Biochemist: An arginine on a target loop sits among several charged binder side chains. The target is a DUF6265 domain-containing protein from Bacteroidota, and the binder is a helical minibinder of 83 residues.

Target sequence: MKKTTTIVAVVGILMLCSWTGYFNNDIKKAGWLIGTWENKTQRGSLFETWIPLNENEFSGKSYMVKDKDTMVFETIRLLQEKEQLFYIPVVKNQNEGQPVRFALKSISENSLVFENPVHDFPQLISYTRITSDSLLAEISGTRNGQPRSQRFPMKKVK

Starting binder: DKKERIKMLRFMFDYQAGGMEDMIEELKEEANEDNLHLVEEAEDVLEKFKKDFEENVEDGKFTINSLYDYAFAFEDIVKEFYK

Predicted starting complex, target first:
Amino acid sequence: MKKTTTIVAVVGILMLCSWTGYFNNDIKKAGWLIGTWENKTQRGSLFETWIPLNENEFSGKSYMVKDKDTMVFETIRLLQEKEQLFYIPVVKNQNEGQPVRFALKSISENSLVFENPVHDFPQLISYTRITSDSLLAEISGTRNGQPRSQRFPMKKVK
Amino acid sequence: DKKERIKMLRFMFDYQAGGMEDMIEELKEEANEDNLHLVEEAEDVLEKFKKDFEENVEDGKFTINSLYDYAFAFEDIVKEFYK
């Protein structure tokens, strides 16, 4: 009498499912940033506009509007390079217009934190979603040996 | 160019001054006998900020770091007001 040969087929199934779990899609978790946001004061407003460029990049622009004039002072790339998400601002008339790179430090459904620990100020940049239509942008770090921060509560506009 | 730098700093100055003025209005609404002096200190920082901008922006002495210094001095007063 021959014995059964049923053991052969077990090995091949588990290898296929693990590959889709290893790719980092952190930029997709930042999709709530897309749109135009405003912090309003009695003298004028700070705006920040985010648009998607492709699957791996959002383009940001920080600008102020006063009466009929618009001043763009910062452009920003949110760039997914393989496993890393980078926040790359270029501030007009600072650093000779050279980009400064901040790497993603932490992320959640409602929070993005980027870091560059060797930058003068800030060393941290964060965006926290408070509601569907409001966020808190914050820059922070050490300045002159002291912890400092600057907050920009913003509301979504059309 | 120099004119473009001054224009950018003026936009930033106006935004920050507007935010400080808005906060001072809130502090005045919430002030009591024990913290009214902090409203006066906040107003003094704003007046120094305005004066420094007007006197020093044309010659390059007013910078982005000036904006930070006044913002943090003002924030320290607001933090003390709310404890």

How do they meet?

Structural biologist: Every structure and binding verdict here comes from computation, not experiment. Your arginine is target R43. Binder helix 1 runs past it and over target M64, M71 and F73, while helix 3 meets target F121, R143 and R148. Each mutant is built from the running best and compared with it.

Biochemist: Take E25R with I64V. Binder E25 hydrogen-bonds to target Q42, and binder I64 rests on target Q94. What happens?

Structural biologist: The mutant is predicted to bind worse. Both new side chains only graze those partners, and binder D14 loses its salt bridge to target R43. Either replacement could be responsible.

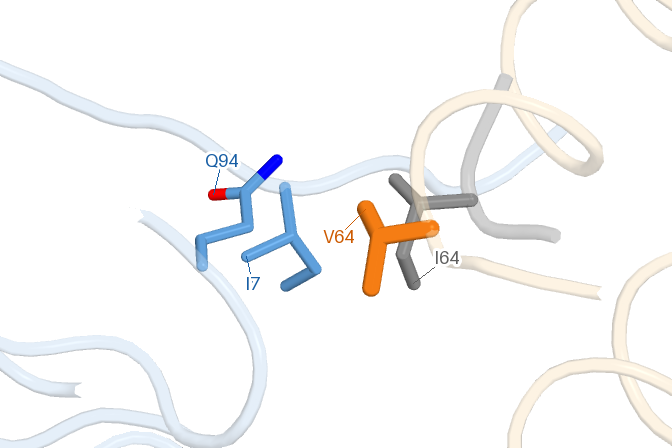
Binder I64V near target I7 and Q94, with the old side chain gray, the new one orange and target residues blue. These views use one predicted model apiece and draw its polar contacts as dashes; a bond that most other predictions lack is treated as absent in the text.

Biochemist: What about Q16K with G18Y? Binder Q16 brushes target Q150, and binder G18 skims target T41, Q42 and R43.

Structural biologist: The calculation disfavors it. Y18 leans on target R43, but binder M8, F11 and Y15 each lose a contact, so the added bulk may disturb how helix 1 sits.

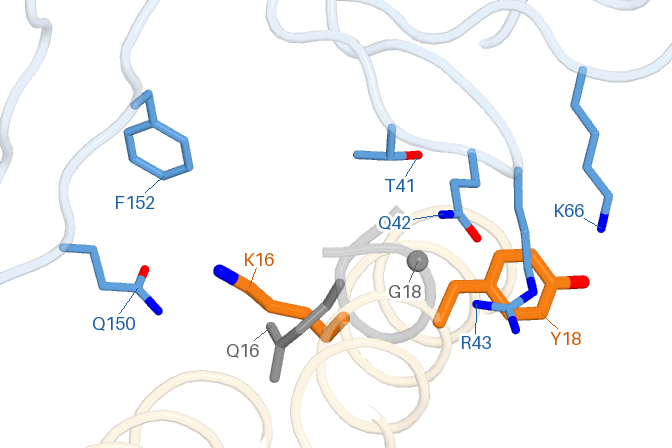
Binder G18Y and Q16K with target T41, Q42, R43 and Q150.

Biochemist: And M8L with F13S? Binder M8 touches target M71, F73, K92 and N93, while binder F13 hardly reaches target R43.

Structural biologist: This is expected to be a weaker binder. L8 keeps only target M71 and F73, and S13 has no lasting contact. Branched leucine may lack methionine's reach.

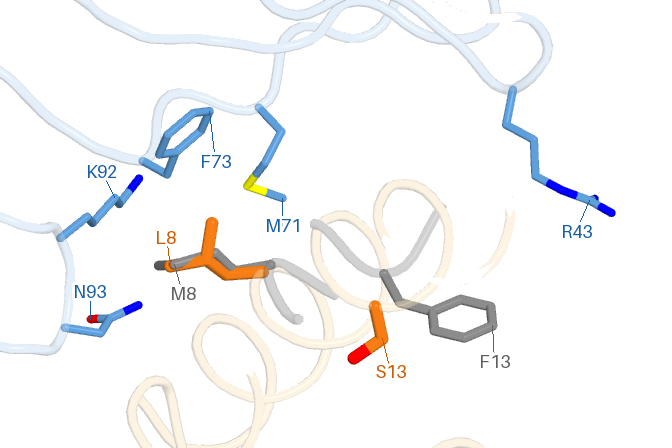
Binder M8L and F13S with target R43, M71, F73, K92 and N93.

Biochemist: How does H37Y with A71G fare? Binder H37 has no regular target partner, and binder A71 just grazes target Q150.

Structural biologist: It is predicted to be deleterious. Neither new residue engages the target, and binder Y68 slips off target R143. The contacts explain little, though glycine may loosen helix 3.

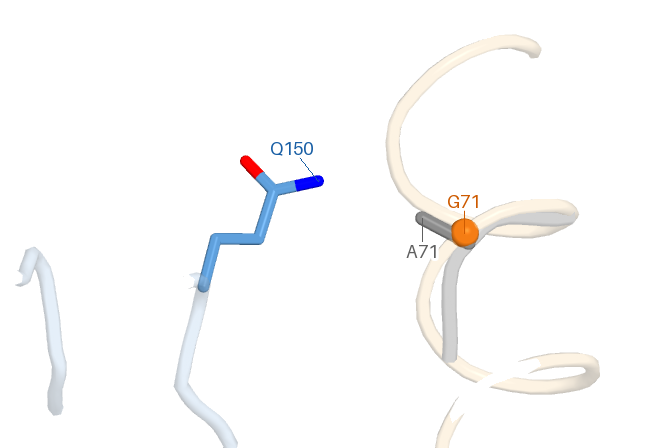
Binder A71G beside target Q150.

Biochemist: Consider K50R with F72L. Binder K50, on helix 2, lies near the similarly charged target R43, and binder F72 nestles against target F121, R143, R148 and S149.

Structural biologist: That mutant is predicted to bind far worse. R50 preserves the repulsion, and L72 retains only target R148. Leucine probably cannot span this patch as an aromatic ring does.

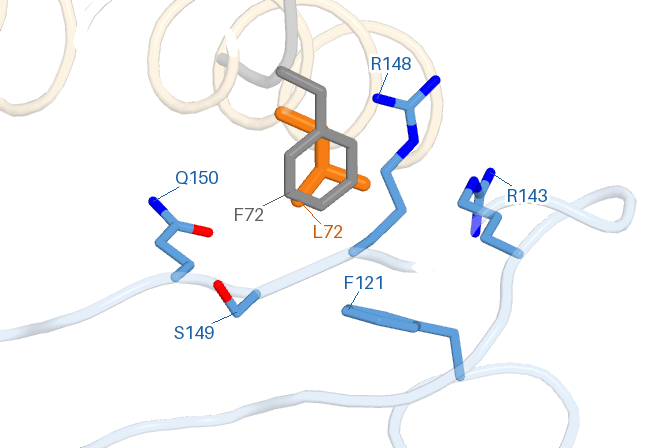
Binder F72L with target F121, R143, R148 and S149.

Biochemist: What of F11S with D22N? Binder F11 covers target M64, K66, D69 and M71, and binder D22 hydrogen-bonds to target Q42, including its backbone.

Structural biologist: The pair is predicted to destabilize the complex. The binder shifts, S11 touches target M71 and F73, and N22 loses the hydrogen bonds. Serine likely covers the methionines poorly, although neither replacement is isolated.

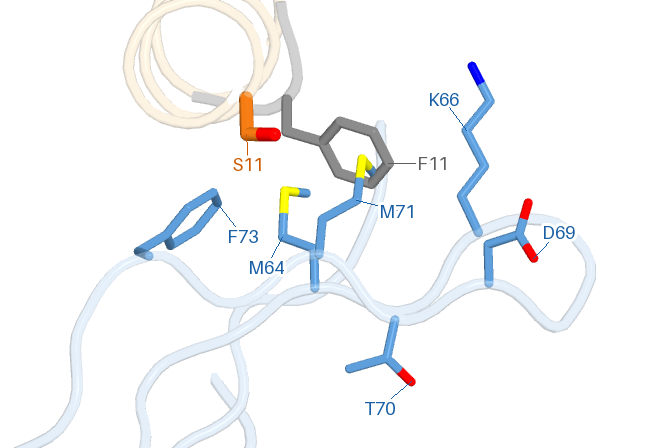
Binder F11S with target M64, K66, D69, M71 and F73.

Biochemist: And D14I with Y15L? Binder D14 forms salt bridges with target R43 and K66. Binder Y15 hydrogen-bonds to target N39 and lies against T41, S45, L46 and M64.

Structural biologist: Together they are predicted to be neutral. I14 disengages and L15 keeps only target M64. The binder moves, however, so its G18 backbone and D22 engage target R43, and its N65 bonds to target D120. These gains may offset the losses.

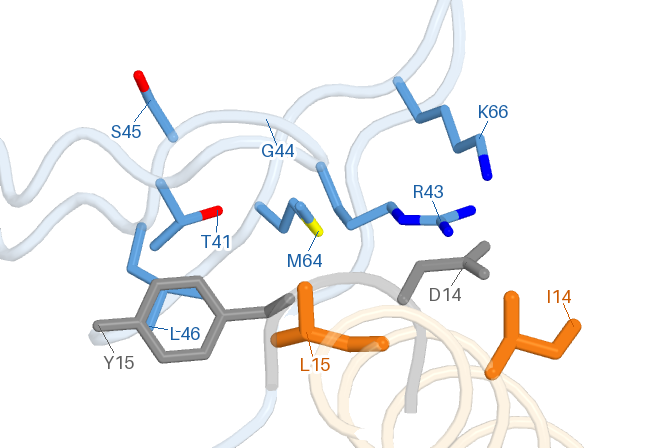
Binder Y15L and D14I with target R43, L46, M64 and K66.

Biochemist: Suppose that tyrosine changes through Y15M, alongside D76W. Binder D76 pairs with target R148.

Structural biologist: The calculation strongly disfavors this mutant. In a shifted pose, M15 meets target R43, G44 and M64, while W76 finds no stable partner. Since losing the tyrosine can be tolerated, the broken R148 salt bridge is the likelier cause.

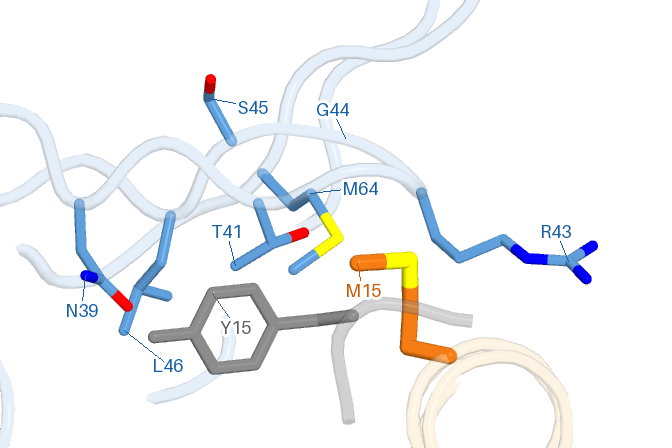
Binder Y15M with target N39, R43, G44 and M64.

Biochemist: What about G19P with N65E? Binder G19 skims target T41, and binder N65 touches and hydrogen-bonds to target R143.

Structural biologist: Predicted binding is about unchanged. P19 has no persistent contact, and E65 stays against target R143 without the hydrogen bond. Target R43 trades its bridge to binder D14 for one to D22. Proline usually strains a helix, and the contacts don't explain this tolerance.

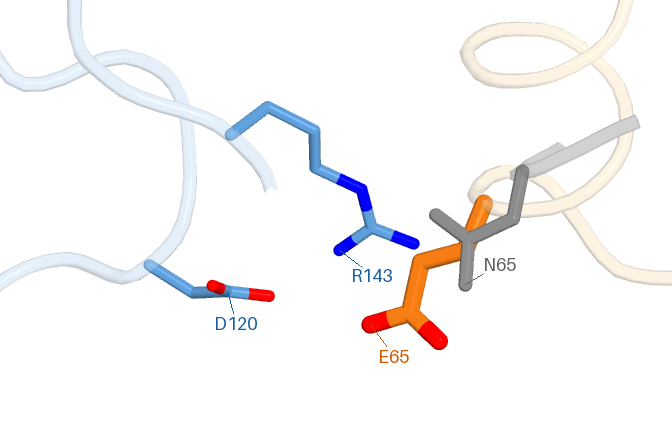
Binder N65E with target D120 and R143.

Biochemist: And Y15S with N65Y, replacing the binder's hydrogen-bond partners for target N39 and R143?

Structural biologist: This is predicted to be neutral, so the starting design remains the running best. The binder repositions, and S15 merely brushes target R43. Y65 lies against target D120, F121 and R143 and bonds to the F121 backbone, which may compensate.

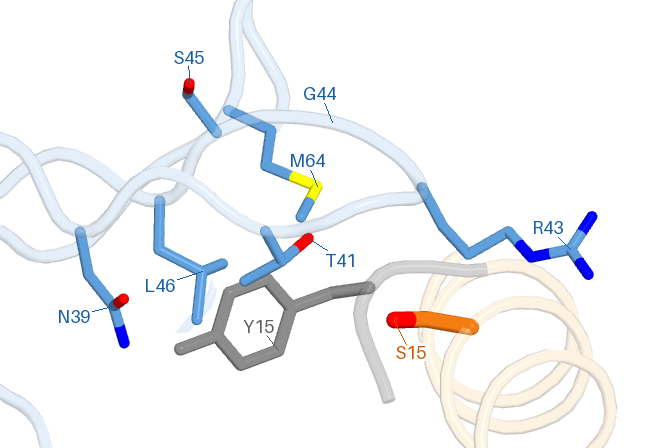
Binder Y15S with target N39, T41, R43, L46 and M64.

Biochemist: How about Y15L with G19Q? Binder Y15 spans the target surface from N39 to M64, and binder G19 scarcely meets target T41.

Structural biologist: The mutant is predicted to bind better and becomes the running best. L15 contacts target R43 and M64, while Q19 grazes target T41 and R43. The pose shifts, with binder G18, D22 and N65 gaining the same bonds as in the earlier leucine mutant, and binder D14 losing both bridges. That earlier mutant is neutral, so Q19 or retaining D14 may matter, though neither has contacts that show why.

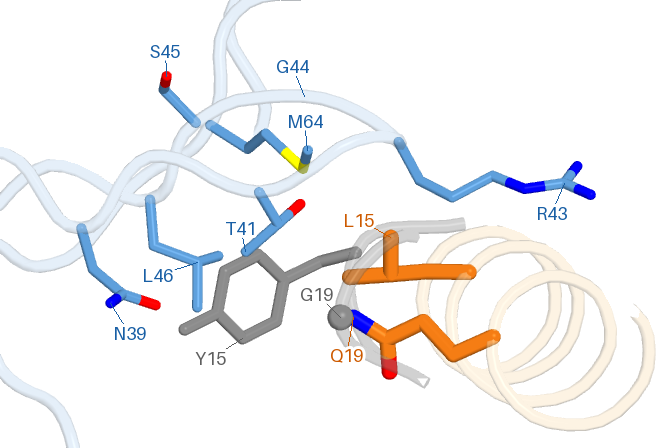
Binder Y15L and G19Q with target N39, T41, R43 and M64.

Biochemist: From there, what does D14E with F72W do? Binder D14 now lacks a partner, and binder F72 touches target F121, R143, R148 and Q150.

Structural biologist: It is expected to be a much weaker binder. W72 keeps the first three partners and bonds to the backbone of target S149, while E14 hardly reaches target K66. The binder moves, and its N65 and D69 lose hydrogen bonds to target D120 and N144, which may contribute to the drop.

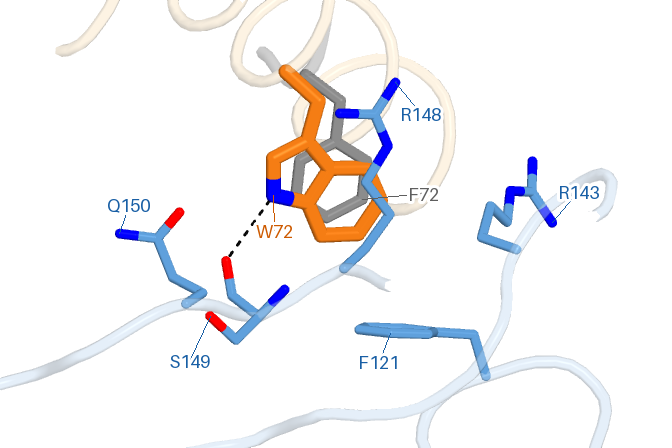
Binder F72W with target F121, R143, R148 and S149.

Biochemist: And F72W with D22N? The phenylalanine has those same neighbors, and binder D22 forms a salt bridge with target R43.

Structural biologist: This combination is favored by the calculation, and both replacements join the running best. W72 lies against target F121, R143 and R148, and N22 bonds to the backbone of target K40. In the altered pose, binder K7 and F11 gain contacts with target D69. Both replacements also occur in disfavored mutants, so their value seems to depend on the surrounding sequence and the pose it supports.

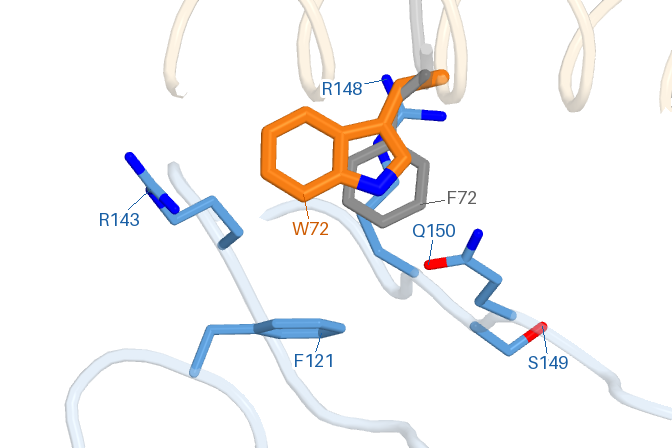
Binder F72W among target F121, R143, R148 and Q150.

Biochemist: What happens with E21A and W72F? Binder E21 touches and charge-pairs with target R43, and binder W72 sits on target F121, R143 and R148.

Structural biologist: They are predicted to destabilize the complex greatly. A21 loses target R43, F72 keeps its patch and adds target Q150, and binder F11 leaves target D69 and T70 as the pose changes. The lost charge pair, the smaller ring or both could be responsible.

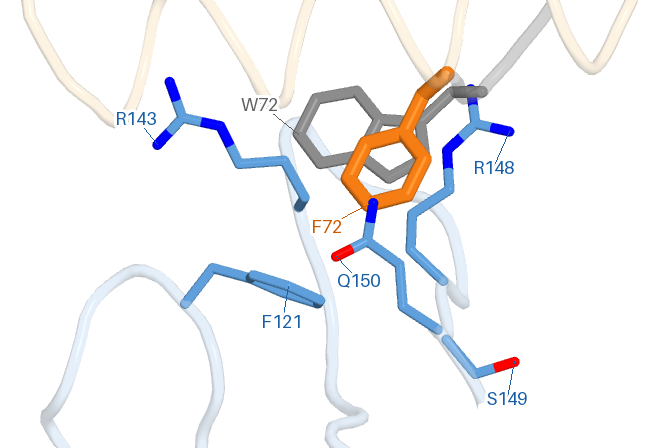
Binder W72F with target F121, R143, R148 and Q150.

Biochemist: And W72F with L15Y? Binder L15 now rests on target L46, M64 and F73.

Structural biologist: This mutant is predicted to bind far worse. Y15 reaches target N39, T41, L46, M64 and F152, and F72 holds its patch, but binder K7 loses its bridge to target D69. Two large drops share W72F, suggesting that tryptophan matters in this background, although neither isolates it.

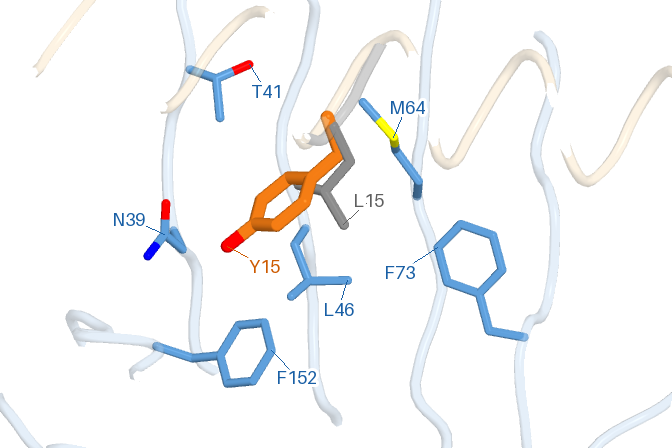
Binder L15Y with target N39, L46, M64, F73 and F152.

Biochemist: Consider K50E with Y68E. Binder K50 is still near target R43, and binder Y68 now only brushes target R143.

Structural biologist: The pair is predicted to be beneficial and is carried into the running best. E50 forms a salt bridge with target R43, and E68 forms one with target R143. Binder W72 also gains a backbone hydrogen bond to target R148. Matching the arginines' positive charge is the likely reason, though the credit cannot be divided.

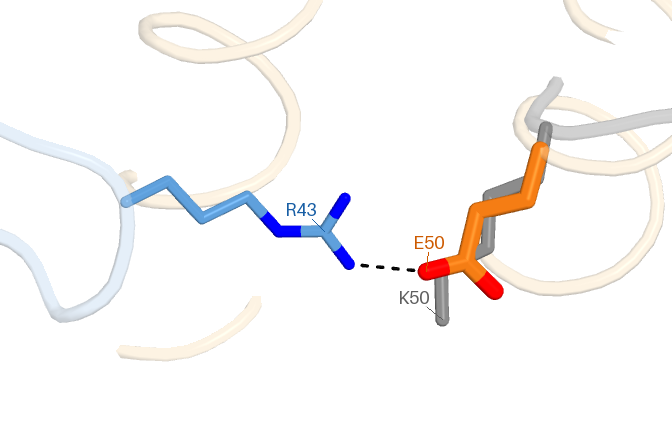
Binder K50E beside target R43.

Biochemist: What about A17V with N22D? Binder A17 touches target R43, and binder N22 bonds to the backbone of target K40.

Structural biologist: The calculation disfavors it, so the running best stands. V17 still meets target R43, D22 switches to target Q42, and binder F11, L15 and Q19 each lose a contact. Asparagine can donate a side-chain hydrogen bond where aspartate cannot, which may help position helix 1, though valine also suits helices less than alanine does.

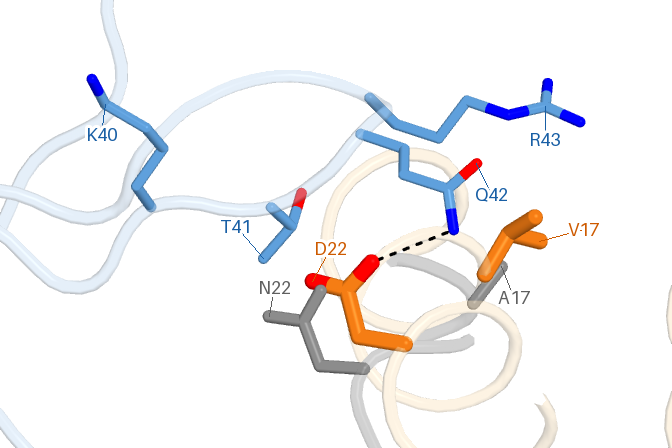
Binder N22D and A17V with target K40, T41, Q42 and R43.

Biochemist: Which design is best overall?

Structural biologist: The one carrying Y15L, G19Q, D22N, K50E, Y68E and F72W. It is predicted to bind far better than the start, with a confidently modelled interface.

Final binder: DKKERIKMLRFMFDLQAGQMENMIEELKEEANEDNLHLVEEAEDVLEKFEKDFEENVEDGKFTINSLEDYAWAFEDIVKEFYK

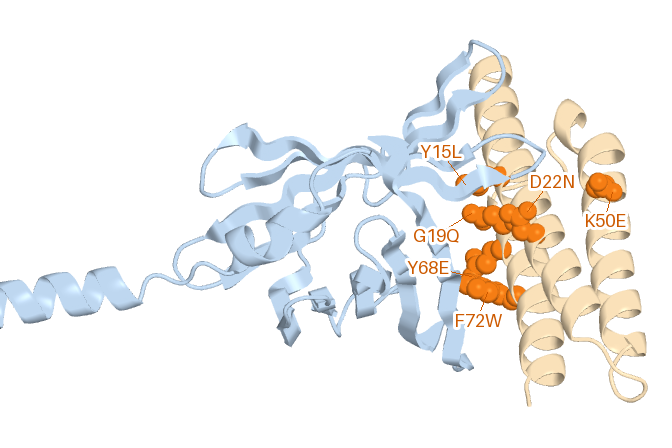
The whole final complex, with the target pale blue, the binder pale orange and side chains that differ from the start as orange spheres.

Biochemist: So what does this target want from a binder?

Structural biologist: The predictions favor acidic side chains facing its arginines: binder E21 and E50 at target R43, binder E68 at target R143, and binder E75 and D76 at target R148. They also favor a large aromatic at binder position 72, against target F121, R143 and R148, with tryptophan preferred in the final background.

Along helix 1, they favor hydrophobic M8, F11, M12 and L15 over the patch formed by target L46, M64, M71 and F73. Beside these, the neutral amides of binder Q19 and N22 bond to target N39 and the K40 backbone. Binder position 15 accepts several side chains, depending on the accompanying replacement.

Mutants that shrink binder position 11 or 72, or remove the acid at 21, 25 or 76, are disfavored. Because every replacement comes paired with another, these preferences are inferences, and they are most likely to hold in combination.